# Minibinder substitutions against UPF0102 protein EDF46_0786

The target was UPF0102 protein EDF46_0786 from Actinomycetes.

Target sequence: MTEDRTHSSPDRGSSPDRGSRLELGAAGEEIAAEYLRECGYRVLARNWRCPEGEIDIVVADDDWVVVVEVKTRSSHAAGHPFESVTPTKLARLRRLTGAWARENPREGSRLRVDAVAVTVAGTAPPTVEHLENVA

Starting binder: MKRRRTILSVFYEFFRLLSEYQDGKMSLSEFASELKKTIRESLSKKQRKSFFILLGNYLKNSGIEDEALKAALEEIIKENQ

Modelled complex:
Amino acid sequence: MTEDRTHSSPDRGSSPDRGSRLELGAAGEEIAAEYLRECGYRVLARNWRCPEGEIDIVVADDDWVVVVEVKTRSSHAAGHPFESVTPTKLARLRRLTGAWARENPREGSRLRVDAVAVTVAGTAPPTVEHLENVA
Amino acid sequence: MKRRRTILSVFYEFFRLLSEYQDGKMSLSEFASELKKTIRESLSKKQRKSFFILLGNYLKNSGIEDEALKAALEEIIKENQ
Repeated sequence: MTEDRTHSSPDRGSSPDRGSRLELGAAGEEIAAEYLRECGYRVLARNWRCPEGEIDIVVADDDWVVVVEVKTRSSHAAGHPFESVTPTKLARLRRLTGAWARENPREGSRLRVDAVAVTVAGTAPPTVEHLENVA
Repeated sequence: MKRRRTILSVFYEFFRLLSEYQDGKMSLSEFASELKKTIRESLSKKQRKSFFILLGNYLKNSGIEDEALKAALEEIIKENQ
């Protein structure tokens, strides 16, 4: 069984930190989608799933189809700053991009993988960082 | 009638209104009224859900000492759930 609608957990009165983090991630994805539209992309899909995993956002313009990985952070990490882009994750993103392209052929378009980080610190407006061509 | 704005742009407007209130250029009731108007006129229902999640996160982490301001923002969030 591979259905995964995990973010809508019914545990409403007992786990506020967990529910808050899930909701914050969904809000961060909305900010990322709006950012990408303002960059001139059209959103083709959100939370697209296939047997190999899930793509957060797929966007396109006249030249590119871009698979976008979104990460939402609620504060800076104490200790170690981490790059979340590992060889294993990049390989998975490339496989997901191939899966998307097989199911959604688009003539004349090139394929790209981007990452978008949304930081939602409590002392400032949210910020967006966009790294193009990470895979 | 009016164009949709992004969640982020309405967050920047929230900070502008907040600054005017904190500088004494706007009353709390005017601040609350203008913020509600901005949200209503600028954001779709789906955008509002995300905006209020982010506003709640801001309140939790901002360290606001102004209890009346905090209560007004909490009321705005509650009215839109």

All binding outcomes here were computed from predicted structures, and neither structures nor outcomes were measured.

## Along the target's helical surface

The first mutant was Thr6His+Tyr12Val. Binder Thr6, in a loop, had packed against target Glu34 and Glu38, and Tyr12, in helix 1, against target Pro125. Predicted binding worsened greatly, and the starting design remained the baseline. No reliable pose emerged, so the contacts could not show which substitution was responsible.

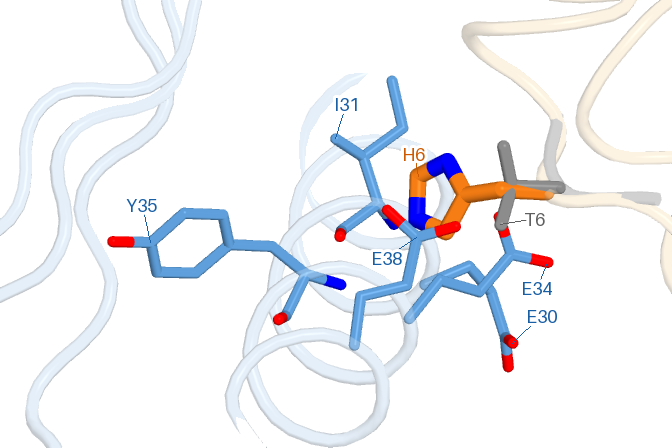
Thr6His overlaid on the earlier pose near target Glu34 and Glu38, with the old side chain gray, the new one orange and target residues blue. Dashes in these pictures mark polar contacts in a single prediction; the description keeps to bonds found in a majority of the models.

Leu8Phe+Lys46Tyr replaced a helix 1 leucine resting on target Pro126 and a helix 3 lysine that formed a salt bridge with target Glu30, close to the like charge of target Arg46. The model suggested far lower affinity, and it could not place the binder with confidence. Extra bulk at position 8 or the loss of the charge pair could have contributed.

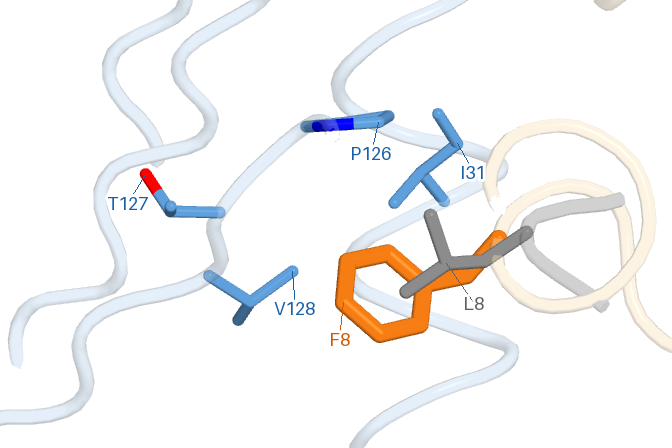
Leu8Phe beside target Ile31, Pro126 and Val128.

Ile53Glu+Leu54Tyr altered the middle of helix 3, where Ile53 had touched target Glu23, Leu24 and Ala27, and Leu54 had touched target Ala27, Ile31 and Val120. The pair was predicted to be strongly affinity-reducing. The pose was uncertain, but a carboxylate near target Glu23 and a large polar ring among small nonpolar groups were both plausible liabilities.

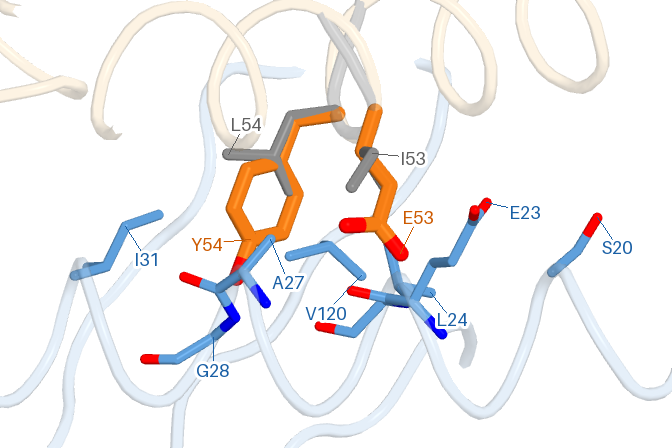
Ile53Glu+Leu54Tyr overlaid on the earlier pose near target Glu23, Leu24, Ala27, Ile31 and Val120.

## The target's proline loop

Leu8Ile+Tyr12Lys changed the helix 1 residues lying on target Pro126 and Pro125, respectively. It was expected to raise affinity, and it became the baseline. Ile8 kept Pro126 and also reached target Ile31, while Lys12 still packed on Pro125, presumably through its aliphatic stem. Isoleucine's branching may have fitted better between the target's helix and loop, although neither substitution was tested alone.

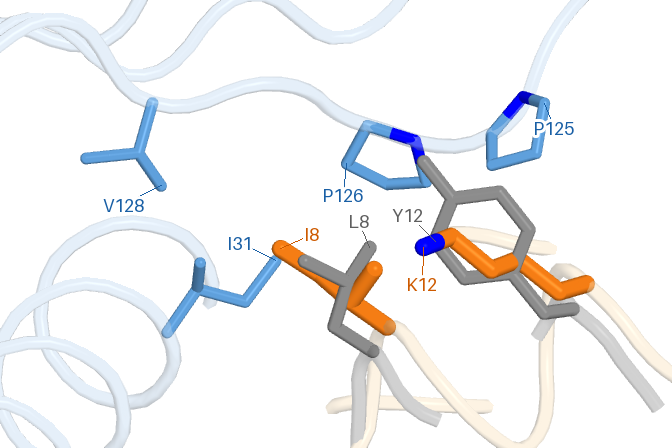
Leu8Ile+Tyr12Lys with target Ile31, Pro125, Pro126 and Val128.

Next came Phe11Ala+Phe15Leu+Lys46Glu. Binder Phe11 had covered target Pro125 and Pro126, Phe15 had spanned target Thr123 to Pro125, and Lys46 had rested against target Glu30. The mutant was modelled as a much looser binder than the baseline. Ala11 only grazed Pro126, Leu15 lost Thr123, and Glu46 made no lasting contact. Removing the ring from the prolines and putting an acid near Glu30 were both likely costs.

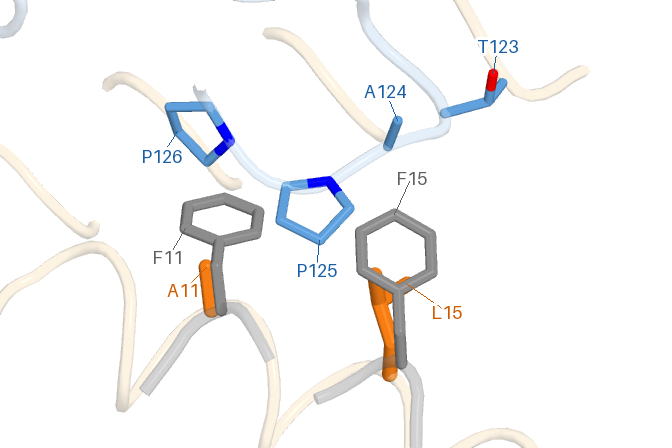
Phe11Ala+Phe15Leu against target Thr123, Ala124, Pro125 and Pro126.

Phe11Leu+Asn57Gln replaced the same ring over the prolines, along with a helix 3 asparagine that touched target Leu24. Computed binding fell sharply. Leu11 reached only Pro126, Gln57 touched target Val120 instead of Leu24, and binder Ile8 lost target Pro126. Leucine may have lacked the flat face needed to cover both prolines.

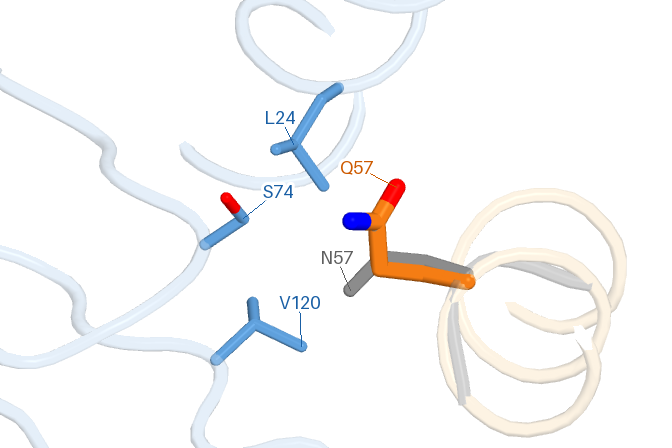
Asn57Gln near target Leu24, Ser74 and Val120.

## Around target Glu30 and Ile31

In Ile7Val+Tyr58Phe, each side chain was trimmed. Binder Ile7, in helix 1, had packed on target Glu30, Ile31 and Glu34, with a backbone hydrogen bond to Glu34, and Tyr58, in helix 3, had lain on target Gly122. The model put affinity far below the baseline. Val7 lost only Glu30, and Phe58 still met Gly122. Such small changes in contact did not explain the size of the drop.

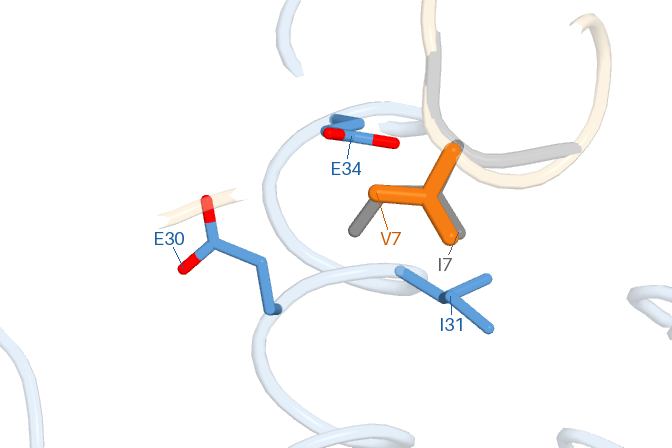
Ile7Val beside target Glu30, Ile31 and Glu34.

Ile8Met+Lys46Leu+Ile53Leu involved three binder sites: Ile8 on target Ile31 and Pro126, Lys46 on target Glu30, and Ile53 on target Glu23, Leu24 and Ala27. The prediction was a large loss of affinity. Met8 exchanged Pro126 for target Val128, Leu46 scarcely reached Glu30, and Leu53 lost Ala27. Binder Lys12 and Ser50 also came away from target Pro125 and Glu30, respectively, suggesting that shape mattered as well as hydrophobicity.

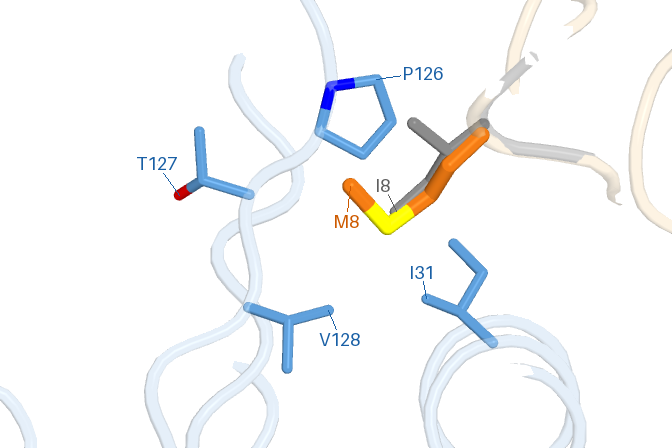
Ile8Met among target Ile31, Pro126, Thr127 and Val128.

Phe11Glu+Lys12Arg+Ser50Gly changed the two binder residues over the target's prolines and a helix 3 serine that packed on target Ala27 and Glu30. It was expected to lower affinity severely, and no dependable pose was found. Glutamate would be a poor cover for nonpolar proline rings, and glycine can destabilize a helix, but their effects could not be separated.

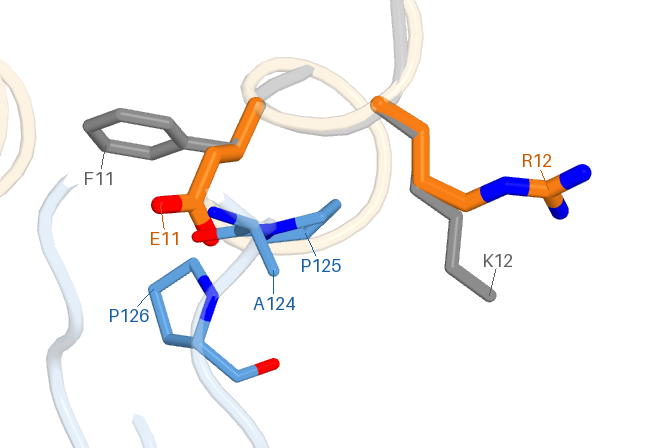
Phe11Glu+Lys12Arg overlaid on the earlier pose near target Ala124, Pro125 and Pro126.

## Target Leu24 and the stretch from Val120 to Pro126

Phe11Tyr+Phe15Leu+Asn57Phe replaced the two binder rings along target Thr123 to Pro126, as well as the asparagine on target Leu24. The result was a tighter predicted binder than the baseline, and all three substitutions were carried forward.

Tyr11 kept both prolines and added a hydrogen bond to the backbone of target Gly122, while Leu15 retained the contacts of Phe15. Phe57 spread across target Leu24, Ser74, Val120, Ala121 and Gly122. Binder Thr6 lost its packing on target Glu38, and Leu54 lost target Ile31. The broad new ring contact and the hydrogen bond probably outweighed those losses, though the gain belonged to the set as a whole.

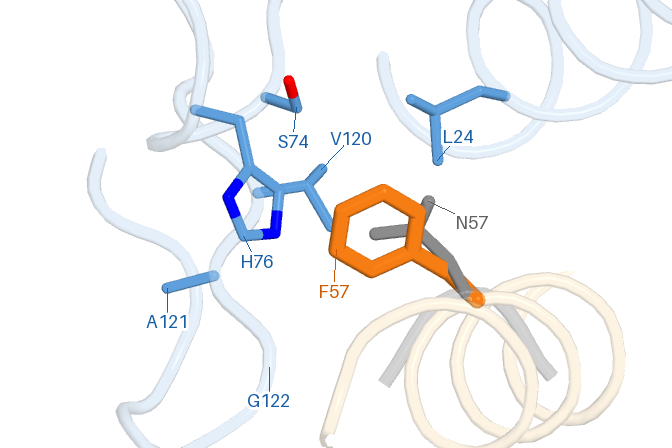
Asn57Phe with target Leu24, Ser74, Val120, Ala121 and Gly122.

Tyr11Leu+Ile53Glu+Leu54Val removed that tyrosine from the target's loop, along with the isoleucine on target Glu23, Leu24 and Ala27 and the leucine on target Val120. Modelled binding deteriorated greatly. Leu11 kept only target Pro126, Glu53 traded its packing for a hydrogen bond to the backbone of target Ala27, and Val54 merely brushed its surroundings. Binder Lys60 also lost a hydrogen bond to target Ser20. The new polar contact apparently could not make up for so much lost packing.

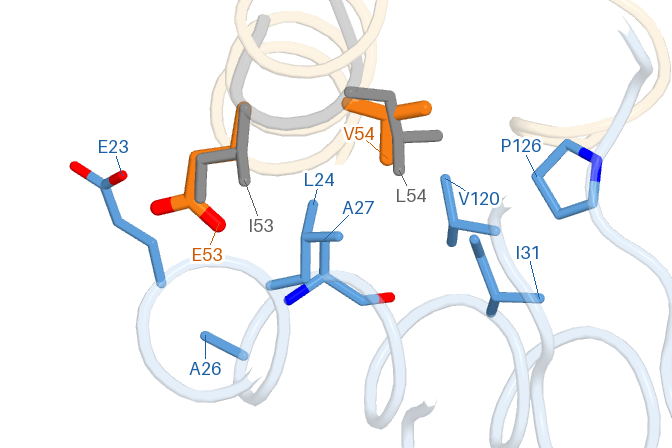
Ile53Glu+Leu54Val near target Glu23, Leu24, Ala27, Ile31 and Val120.

In the baseline for Thr6Trp+Lys12Asn+Phe57Val, binder Thr6 hardly touched target Glu34 and Glu38, Lys12 lay on target Pro125, and Phe57 bridged target Leu24, Ser74 and Val120 to Gly122. The model indicated much weaker affinity for the mutant. Trp6 packed on target Tyr35 and Glu38, and Asn12 kept Pro125, but Val57 held only Val120. Binder Tyr11 moved its hydrogen bond from target Gly122 to Thr123, and Leu15 lost target Thr123 and Ala124. Losing the ring at position 57 was a likely cause.

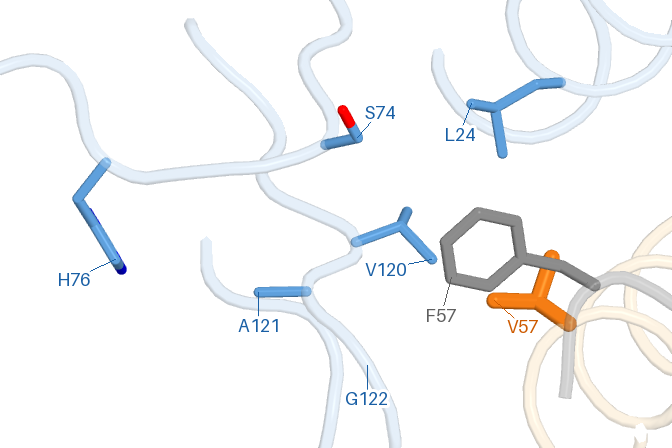
Phe57Val near target Leu24, Ser74, Val120, Ala121 and Gly122.

## The start of helix 1

Arg5Met+Ile7Val changed a binder loop arginine with no stable target contact and the isoleucine on target Glu30, Ile31 and Glu34. It was computed to be affinity-reducing, although less severely than the previous mutant. Met5 made no stable contact either, and Val7 again lost Glu30. Binder Tyr11 and Leu15 shifted as they had in the previous mutant, so the cost may have come from a change in how helix 1 sat.

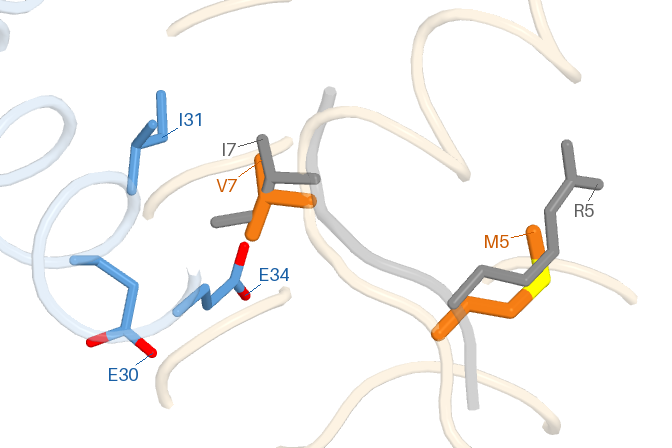
Arg5Met+Ile7Val with target Glu30, Ile31 and Glu34.

Ile7Val+Ser50Ala+Tyr58Phe shortened the same isoleucine and removed the hydroxyls from binder Ser50, on target Ala27 and Glu30, and Tyr58, on target Gly122. It was expected to leave affinity about intact, and the baseline was kept. Val7 lacked the Glu30 contact, while Ala50 and Phe58 preserved their predecessors' packing. Binder Leu54 gained target Pro126, and Lys60 lost its bond to target Ser20. Ile7Val+Tyr58Phe had fared far worse earlier, so either helix-favoring Ala50 or the updated baseline may have cushioned it.

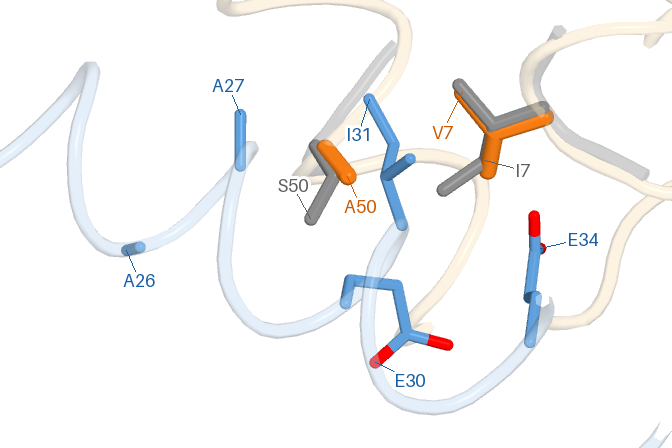
Ile7Val+Ser50Ala beside target Ala27, Glu30, Ile31 and Glu34.

## Helix 3 and the following loop

Leu54Phe+Phe57Met replaced the binder leucine on target Val120 and the ring reaching from target Leu24 to Gly122. The mutant was predicted to bind far more loosely than the baseline. Phe54 added target Ala27, Ile31 and Pro126, but Met57 kept only Val120, and binder Leu15 lost target Thr123 and Ala124. The extra packing at position 54 seemingly did not replace the ring at 57, and its bulk may itself have been a burden.

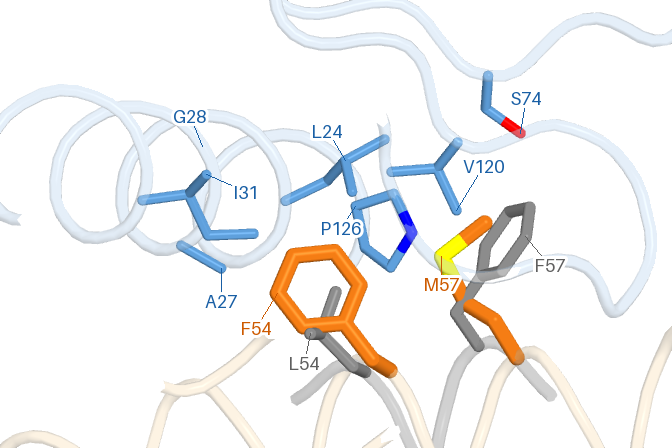
Leu54Phe+Phe57Met among target Leu24, Ala27, Ile31, Ser74, Val120 and Pro126.

Lys12Arg+Lys60Glu+Ile64Glu changed binder Lys12 on target Pro125, Lys60 with its hydrogen bond to target Ser20, and Ile64, a loop residue without a persistent contact. Predicted binding held roughly level, and the substitutions were not adopted. Arg12 kept Pro125, Glu60 only skimmed target Pro16, and Glu64 stayed clear of the target, while binder Tyr11 gained target Ala124. The bond to Ser20 appeared to be dispensable.

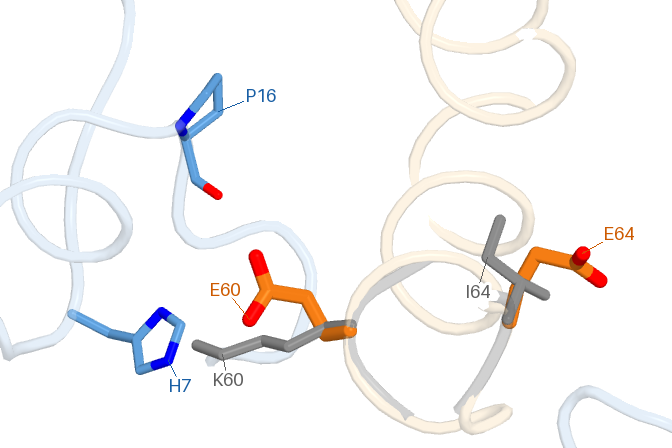
Lys60Glu+Ile64Glu near target His7 and Pro16, with the old binder overlaid on the new pose.

Ile7Lys+Leu54Tyr+Tyr58Leu replaced the binder residues on target Glu30, Ile31 and Glu34 (Ile7), Val120 (Leu54) and Gly122 (Tyr58). The model suggested a steep fall in affinity and gave no trustworthy pose. A charge beside Ile31, crowding at position 54 or the loss of a flat ring over Gly122 could each have played a part.

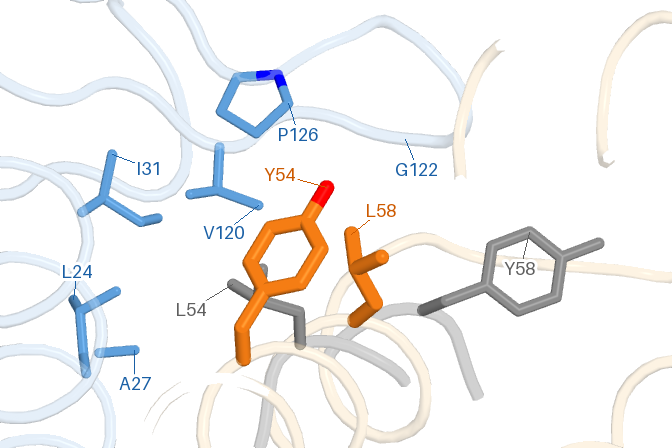
Leu54Tyr+Tyr58Leu near target Leu24, Ala27, Ile31, Val120, Gly122 and Pro126.

## The whole interface

The best design carried Leu8Ile+Phe11Tyr+Tyr12Lys+Phe15Leu+Asn57Phe. It had a confidently modelled interface and was predicted to bind far better than the starting design.

Final binder: MKRRRTIISVYKEFLRLLSEYQDGKMSLSEFASELKKTIRESLSKKQRKSFFILLGFYLKNSGIEDEALKAALEEIIKENQ

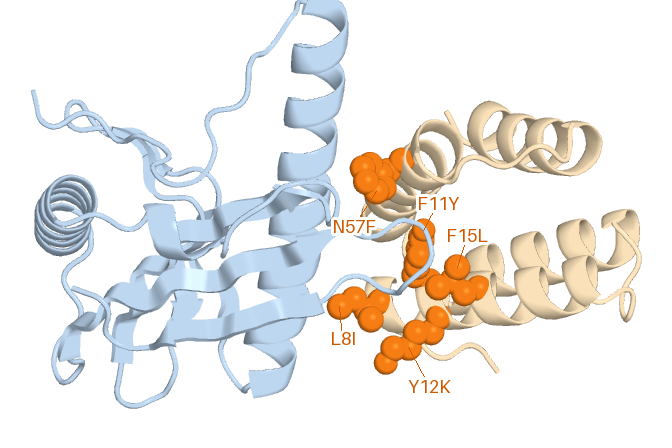
The final complex, with the target pale blue, the binder pale orange and the side chains that differ from the start as orange spheres.

The predictions favored close, largely nonpolar packing on both the target's helical surface and its Val120 to Pro126 stretch. Because substitutions always came in groups, the preferences at single positions were inferences.

On binder helix 1, the predictions favored isoleucine at 7 and 8 against target Ile31, with valine at 7 tolerated in only one combination. Position 11 did best with an aromatic ring over target Pro125 and Pro126, particularly tyrosine, which could also hydrogen bond to the loop backbone. Lysine or arginine served at 12, and leucine sufficed at 15.

On helix 3, they favored lysine at 46 near target Glu30, serine or alanine at 50, isoleucine at 53 and leucine at 54. Phenylalanine suited 57, where it bridged target Leu24 and the loop, and an aromatic ring suited 58, over target Gly122. Gln47 hydrogen bonded to target Glu34 but was never varied, while 60 and 64 tolerated glutamate.

The changes to avoid, judging by the mutants with large predicted losses, were removing the ring at 11 or 57, placing an acid at 11, 46 or 53, and making the side chain at 54 either larger or smaller.